The site on this target, a small secreted protein from Mycosphaerellaceae, posed a mixed chemical problem: a binder had to cover nonpolar and aromatic side chains while also accommodating positive charges and exposed loop backbone.

Target: MLKTLRLLLITITTLFLPSVHSQNPSPPALNITAITATNGASILECWRLDNFTVSTVPGTVGALSVFFGQASNVSYTVIPPRTNAGLHRAPTAQFVTFLSGLIHVTLPNSTDDAWIIGGKYGLIFAEDTADVSEYGHGTEYPAKGDTIALEVPLAPGTKLNHTVLHAGGCMWEDQTGL

Starting binder, a 69-residue minibinder: GGPMSDQQLEDILAQQGLPVDDAPDDFDFDDFLDVFDLDPDASPATRPFMLAIWEDFLRLRRRRRRRRR

Modelled complex:
Amino acid sequence: MLKTLRLLLITITTLFLPSVHSQNPSPPALNITAITATNGASILECWRLDNFTVSTVPGTVGALSVFFGQASNVSYTVIPPRTNAGLHRAPTAQFVTFLSGLIHVTLPNSTDDAWIIGGKYGLIFAEDTADVSEYGHGTEYPAKGDTIALEVPLAPGTKLNHTVLHAGGCMWEDQTGL
Amino acid sequence: GGPMSDQQLEDILAQQGLPVDDAPDDFDFDDFLDVFDLDPDASPATRPFMLAIWEDFLRLRRRRRRRRR
Repeated sequence: MLKTLRLLLITITTLFLPSVHSQNPSPPALNITAITATNGASILECWRLDNFTVSTVPGTVGALSVFFGQASNVSYTVIPPRTNAGLHRAPTAQFVTFLSGLIHVTLPNSTDDAWIIGGKYGLIFAEDTADVSEYGHGTEYPAKGDTIALEVPLAPGTKLNHTVLHAGGCMWEDQTGL
Repeated sequence: GGPMSDQQLEDILAQQGLPVDDAPDDFDFDDFLDVFDLDPDASPATRPFMLAIWEDFLRLRRRRRRRRR
């Protein structure tokens, strides 16, 4: 009995299927509360940010992403429990990403306000700088622990493209799931 | 504004470590505040705001429990 040993060279081709983000019929958009200014006073608006694309970057292939331009002087800020920061103006036009906590934004001469819950819905934009806002805005941080913010200024001369959806901060019905 | 959608509240609760279906039957408003690590008396506006979200949570939990029966 001759056993013919056939050396079977198994070339295991690992098929890496890219993750493809399933798109709904509506274009994806991110709606965020913005602190801006008009006529020398800080105001709240709800902004639509769009132009999402499907990432081809290694590690995030198939994810939705959008590019807002160049940033400078990024900071990580630890805000103590129960802080009332009072009235202040944005130091520069910047994204603020609250990783945790609850933030109450108030205006000195309006009952318009915004509540920001840290995490997924914790992204805002602030541009009520001293050259455009006389009094700024107020913030309170009613958390028992620290509130963590990542502050991402836009580079000088960079503008954030947006559509104004309405006056006042974004309401829950404005959210798109992003 | 109006109430949170079910999806918004589910997202927020999950990021706080409390998927809606994992809340115990005796889960109360003080337990809810502890999930968010909040002092409801930090400002006059904090408690009313948190009570509104608490009512949204109670509505969501009632709807989820009915769908599972």

Structures were modelled, and every gain or loss in binding was judged by computation, not measured. Each mutant was built on the current lead, initially the starting design, and its mutations were kept only if it took over. Residues numbered above 69 belong to the target.

## Mutant 1

With P3->H + Q15->F + L38->E in place, the target was predicted to be engaged far worse than by the current lead. No reliable pose emerged. Binder P3 had only grazed target W172, but Q15 had hydrogen-bonded to the G118 and K120 backbone, and L38 had rested against L102 and A143. Phenylalanine cannot make those bonds, and glutamate probably suited that nonpolar spot poorly.

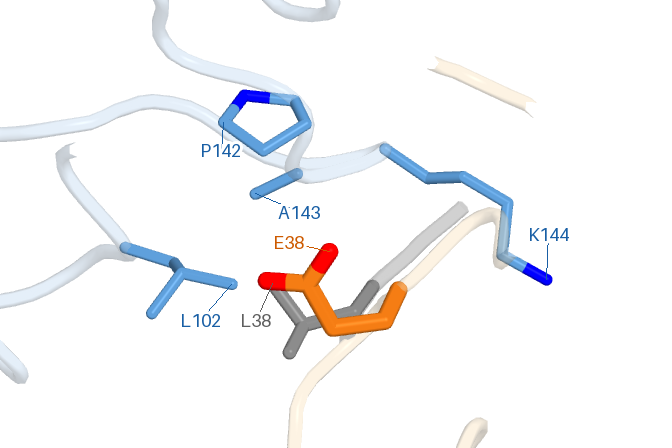
L38->E near target L102, P142, A143 and K144, with the old side chain gray, the new one orange and the target blue. Here and below, any dashes link polar atoms that lie close in one sampled model; the text follows the consensus of the predictions, so the two can differ.

## Mutant 2

P3->E + Q8->N + F49->M on the binder: predicted binding far down against the current lead. The complex could not be modelled confidently. Q8, in helix 1, had lain against target Y121, W172 and Q175 and hydrogen-bonded to the W172 backbone, which the shorter asparagine might not reach. Methionine also removed the F49 ring from L102, W115 and I117.

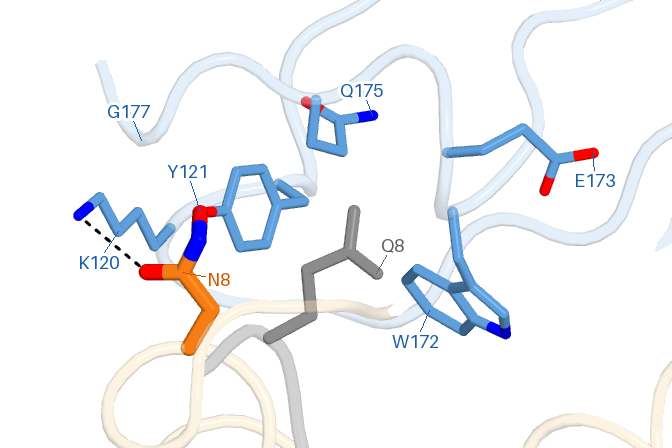
Q8->N near target Y121, W172 and Q175.

## Mutant 3

Checked F49->V in silico; it looked like a large downgrade. This mutation alone, in helix 3, left the binder without a dependable pose. Valine is nonpolar but small, and probably could not span target L102, W115 and I117 as phenylalanine had.

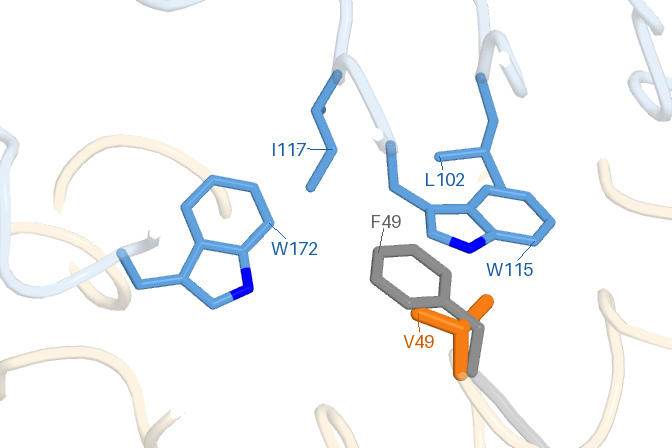
F49->V near target L102, W115 and I117.

## Mutant 4

With G1->Y + F49->M + I53->Y in place, modelled engagement was far worse than for the current lead. No convincing pose was found. Binder G1 and I53 had only brushed target M171 and I117, respectively. Losing the ring at 49 was again a suspect, though either bulky tyrosine could have contributed.

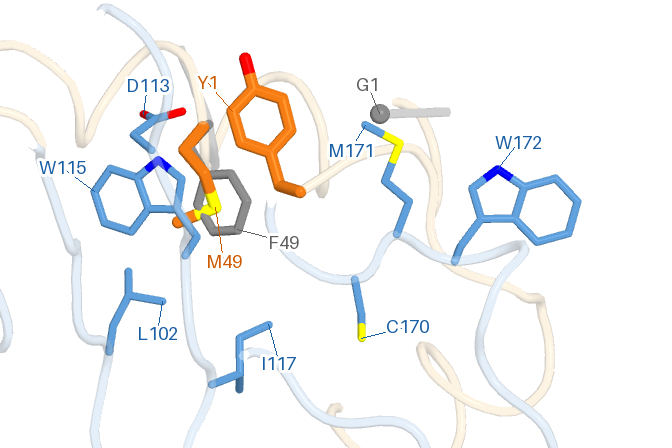
F49->M and G1->Y near target L102, W115, I117 and M171.

## Mutant 5

F49->Y on the binder: predicted binding far up, making this the current lead. Tyrosine kept a ring against target L102 and W115 but gave up I117. Elsewhere, binder G1 gained a backbone hydrogen bond with W172, L38 reached P142 and S43 hydrogen-bonded to E140, while Q8 left Q175. The new hydroxyl had no evident partner, so the benefit may have come from a reseating of the binder.

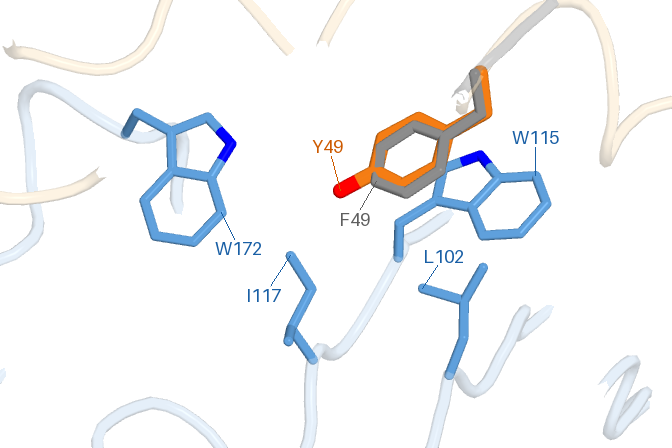
F49->Y near target L102, W115 and I117.

## Mutant 6

Checked L38->H + A45->E + Y49->Q in silico; it looked like a severe downgrade. The binder's placement became uncertain. Its L38 had covered target L102, P142 and A143, while A45 and Y49 had met W115. All the replacements were more polar, probably a poor match for this greasy surface.

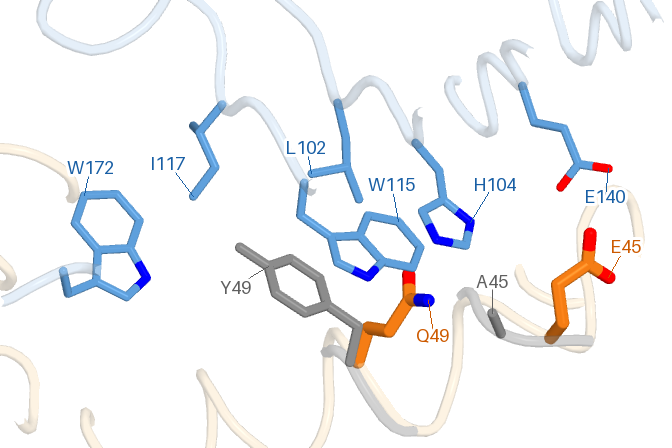
Y49->Q and A45->E, overlaid on the earlier pose, near target L102, H104 and W115.

## Mutant 7

With G1->S + L38->Y + D39->S in place, the target was predicted to be engaged worse than by the current lead. Binder S1 kept the backbone bond with target W172. Y38 retained L102 but lost P142 and A143, and S39 traded the R82 salt bridge for a hydrogen bond and left K144. Poorer fit and lost charge pairing were both plausible costs.

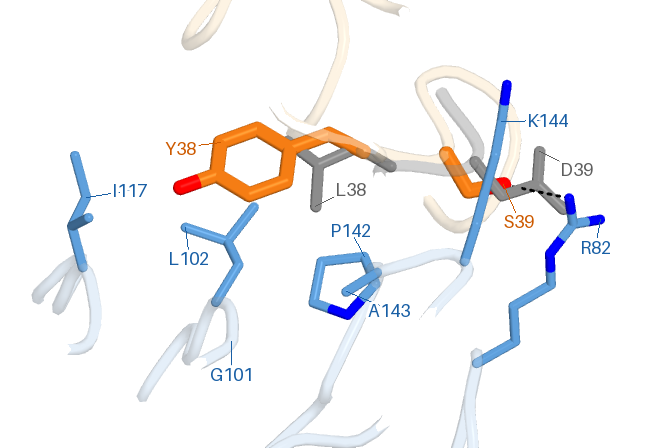
D39->S and L38->Y near target R82, L102, P142 and K144.

## Mutant 8

Q8->L + Q15->M + Y49->F on the binder: computed binding far down. L8 and M15 still touched the target, including Y121, but could not make the glutamines' hydrogen bonds to its backbone. F49 contacted L102, W115 and W172, yet binder G1 lost its bond with W172. Reversing the earlier tyrosine mutation probably accounted for some of the drop.

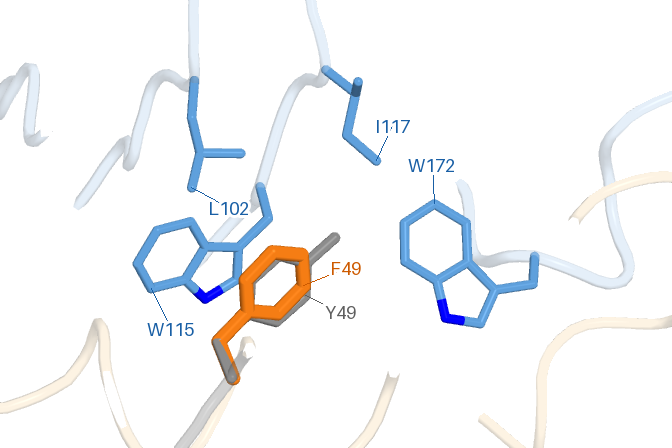
Y49->F near target L102, W115 and W172.

## Mutant 9

Checked P3->V + Q15->Y + M50->K in silico; it looked like a major downgrade. No trustworthy pose remained. Tyrosine put a bulky ring where binder Q15 had met the target's G118 to K120 loop, and lysine introduced charge where M50 had skimmed L102. Either might have disturbed the fit.

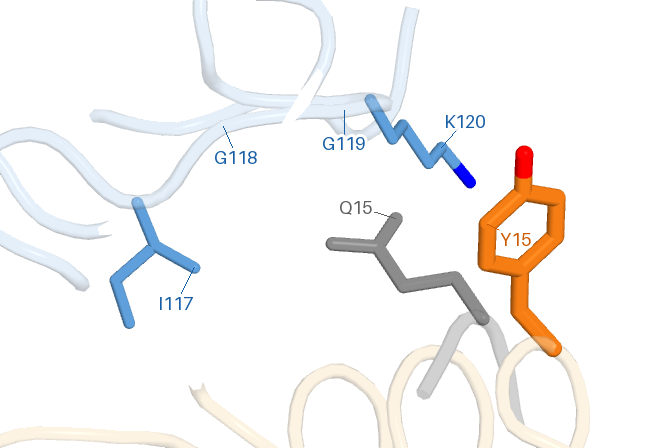
Q15->Y, overlaid on the earlier pose, near target G118, G119 and K120.

## Mutant 10

With I12->M in place, predicted engagement was worse than for the current lead. In helix 1, isoleucine had touched target I117, Y121 and W172; methionine kept only I117. Hydrogen bonds from binder G1 to W172 and D11 to Y121 also disappeared. A compact, branched side chain apparently fitted better than a flexible one.

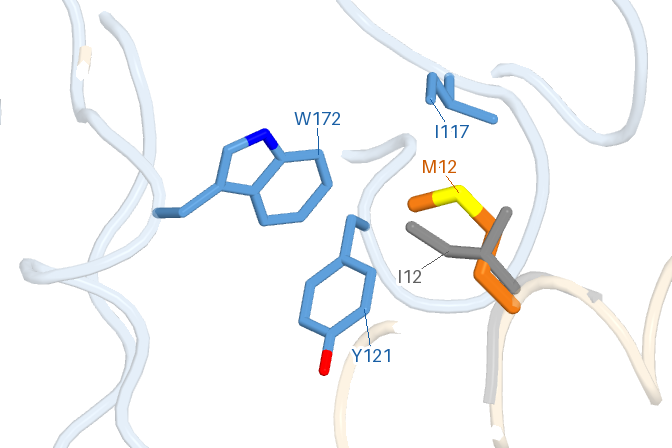
I12->M near target I117, Y121 and W172.

## Mutant 11

Q15->M + A45->G + Y49->N on the binder: predicted binding far down. The model settled on no clear pose. Glycine and asparagine stripped away much of the surface that had covered target W115, a likely cost, and methionine removed the hydrogen-bonding side chain at 15.

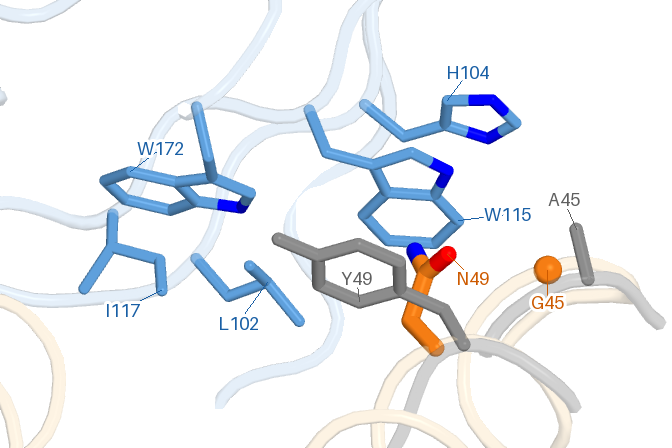
Y49->N and A45->G, overlaid on the earlier pose, near target L102 and W115.

## Mutant 12

Checked G1->Q + D30->A + R67->E in silico; it looked like an upgrade and became the current lead. Binder Q1 kept the backbone bond with target W172, leaned on W115 and hydrogen-bonded to the W115 and C170 backbone. Q8 also bonded to the Q175 backbone. Positions 30 and 67 had no lasting target contact before or after, so glutamine was the likeliest contributor, though it was not tested alone.

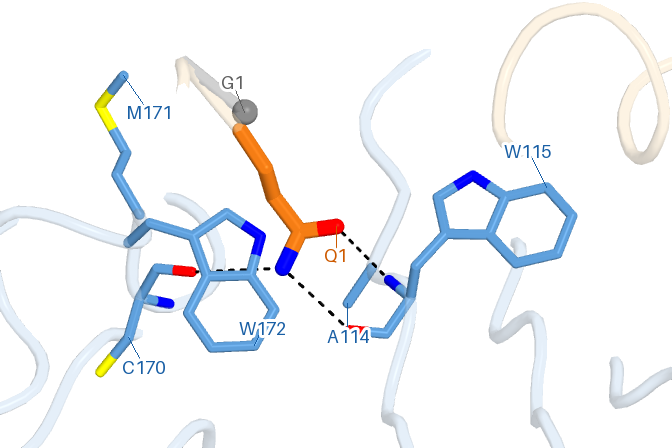
G1->Q near target W115, C170 and W172.

## Mutant 13

With Q8->Y + A45->D + Y49->K in place, the target was predicted to be engaged far worse than by the current lead. Binder Y8 lay against target Y121, W172 and Q175 without glutamine's hydrogen bonds. D45 and K49 both brought charge against W115, probably unfavorably, and Q1 lost its hold on W115 and W172.

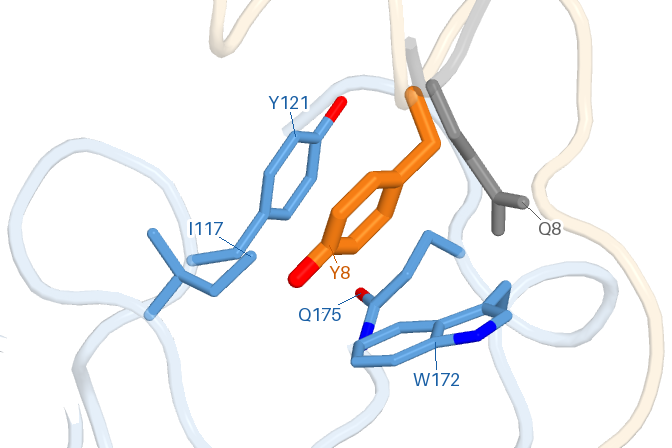
Q8->Y, with the old binder overlaid on the new pose, near target Y121, W172 and Q175.

## Mutant 14

Q1->L + P3->R + D39->K on the binder: computed binding down. L1 kept the backbone bond with target W172 but lost W115 and C170, while R3 gained a hydrogen bond to E173 through its backbone. K39 replaced the salt bridge to R82 with a nearby like charge, which was presumably repulsive.

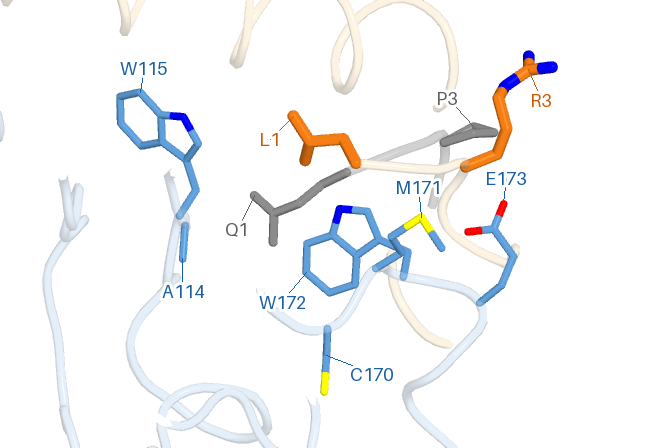
Q1->L and P3->R near target W115, C170, W172 and E173.

## Mutant 15

Checked M4->L + I12->W + Q15->V in silico; it looked like a steep downgrade. Binder position 4 moved from target W172 to I117, W12 kept only I117, and V15 made no stable contact. Q1 also lost its bonds to W115 and W172. Tryptophan may have been too large to sit where isoleucine had.

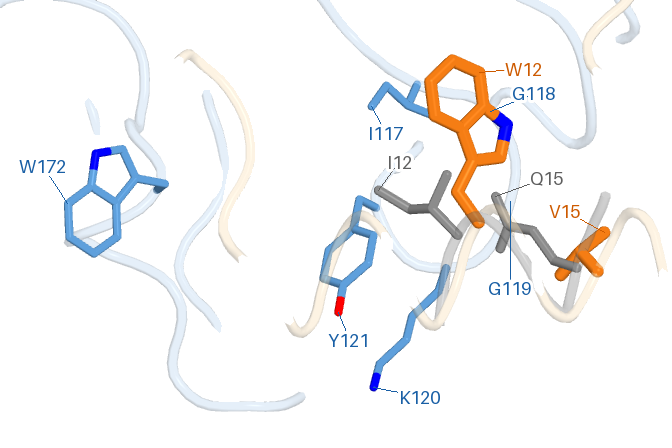
I12->W and Q15->V near target I117, K120, Y121 and W172.

## Mutant 16

With Q15->D + F36->M + A42->P in place, predicted engagement was better, and this became the current lead. Binder M36, in helix 2, reached target I117, whereas F36 had made no steady contact. D11 gained packing against Y121, and T46 against W115. However, D15 only grazed G118 and G119, dropping glutamine's hydrogen bonds, and P42 left P142. The added packing may have outweighed these losses, but no mutation could be credited individually.

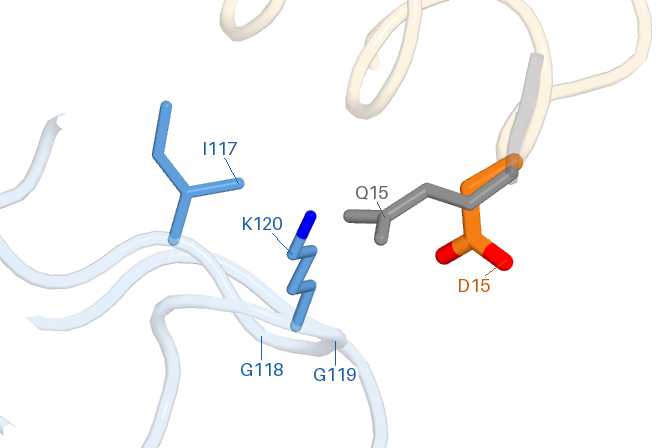
Q15->D near target G118, G119 and K120.

## Mutant 17

D34->L + D39->R + I53->E on the binder: predicted binding far down. No credible pose survived. D34 and D39 had formed salt bridges with target K144 and R82, respectively. Both acids were removed, with arginine probably repelling R82, and E53 placed a charge where isoleucine had brushed I117.

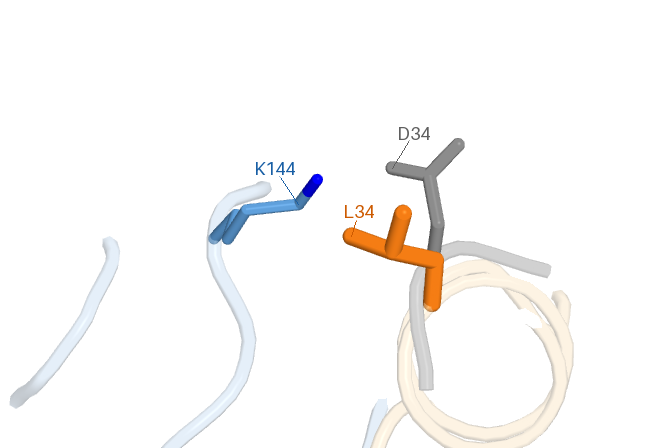
D34->L, overlaid on the earlier pose, near target K144.

## What the target wants

Mutant 16 was best overall, with a confidently modelled interface and predicted binding far better than at the start. It carried G1->Q + Q15->D + D30->A + F36->M + A42->P + F49->Y + R67->E.

Final binder: QGPMSDQQLEDILADQGLPVDDAPDDFDFADFLDVMDLDPDPSPATRPYMLAIWEDFLRLRRRRRRERR

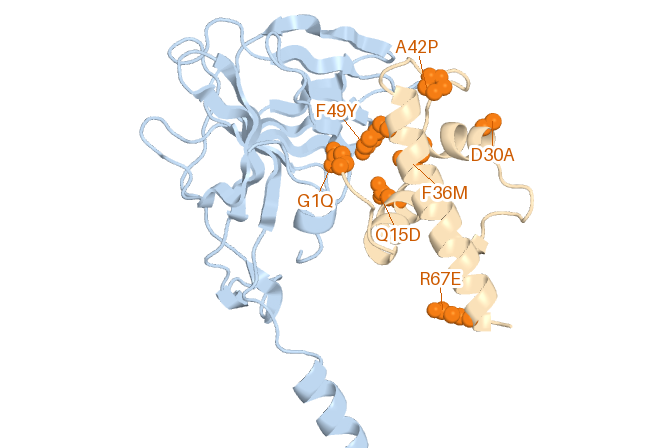
The final complex, target pale blue and binder pale orange, with changed side chains as orange spheres.

The predictions favored an aromatic ring at binder position 49 against target W115, with tyrosine ahead of phenylalanine, and isoleucine at 12 against I117, Y121 and W172. These preferences rested on single mutations.

Evidence from combined mutations and modelled contacts favored leucine at 38 against L102 and P142, methionines at 4 and 36 against W172 and I117, and glutamines at 1 and 8 to bond with the target backbone at W115 and W172. Aspartates at 11, 34 and 39 paired with K120, K144 and R82, respectively, while D37 bonded to the K144 and G145 backbone. Glutamine at 15 was dispensable in the final combination.

The predictions argued against nonaromatic residues at 49, longer or bulkier ones at 12, charge against the L102 and W115 patch, and a positive side chain at 39 facing R82.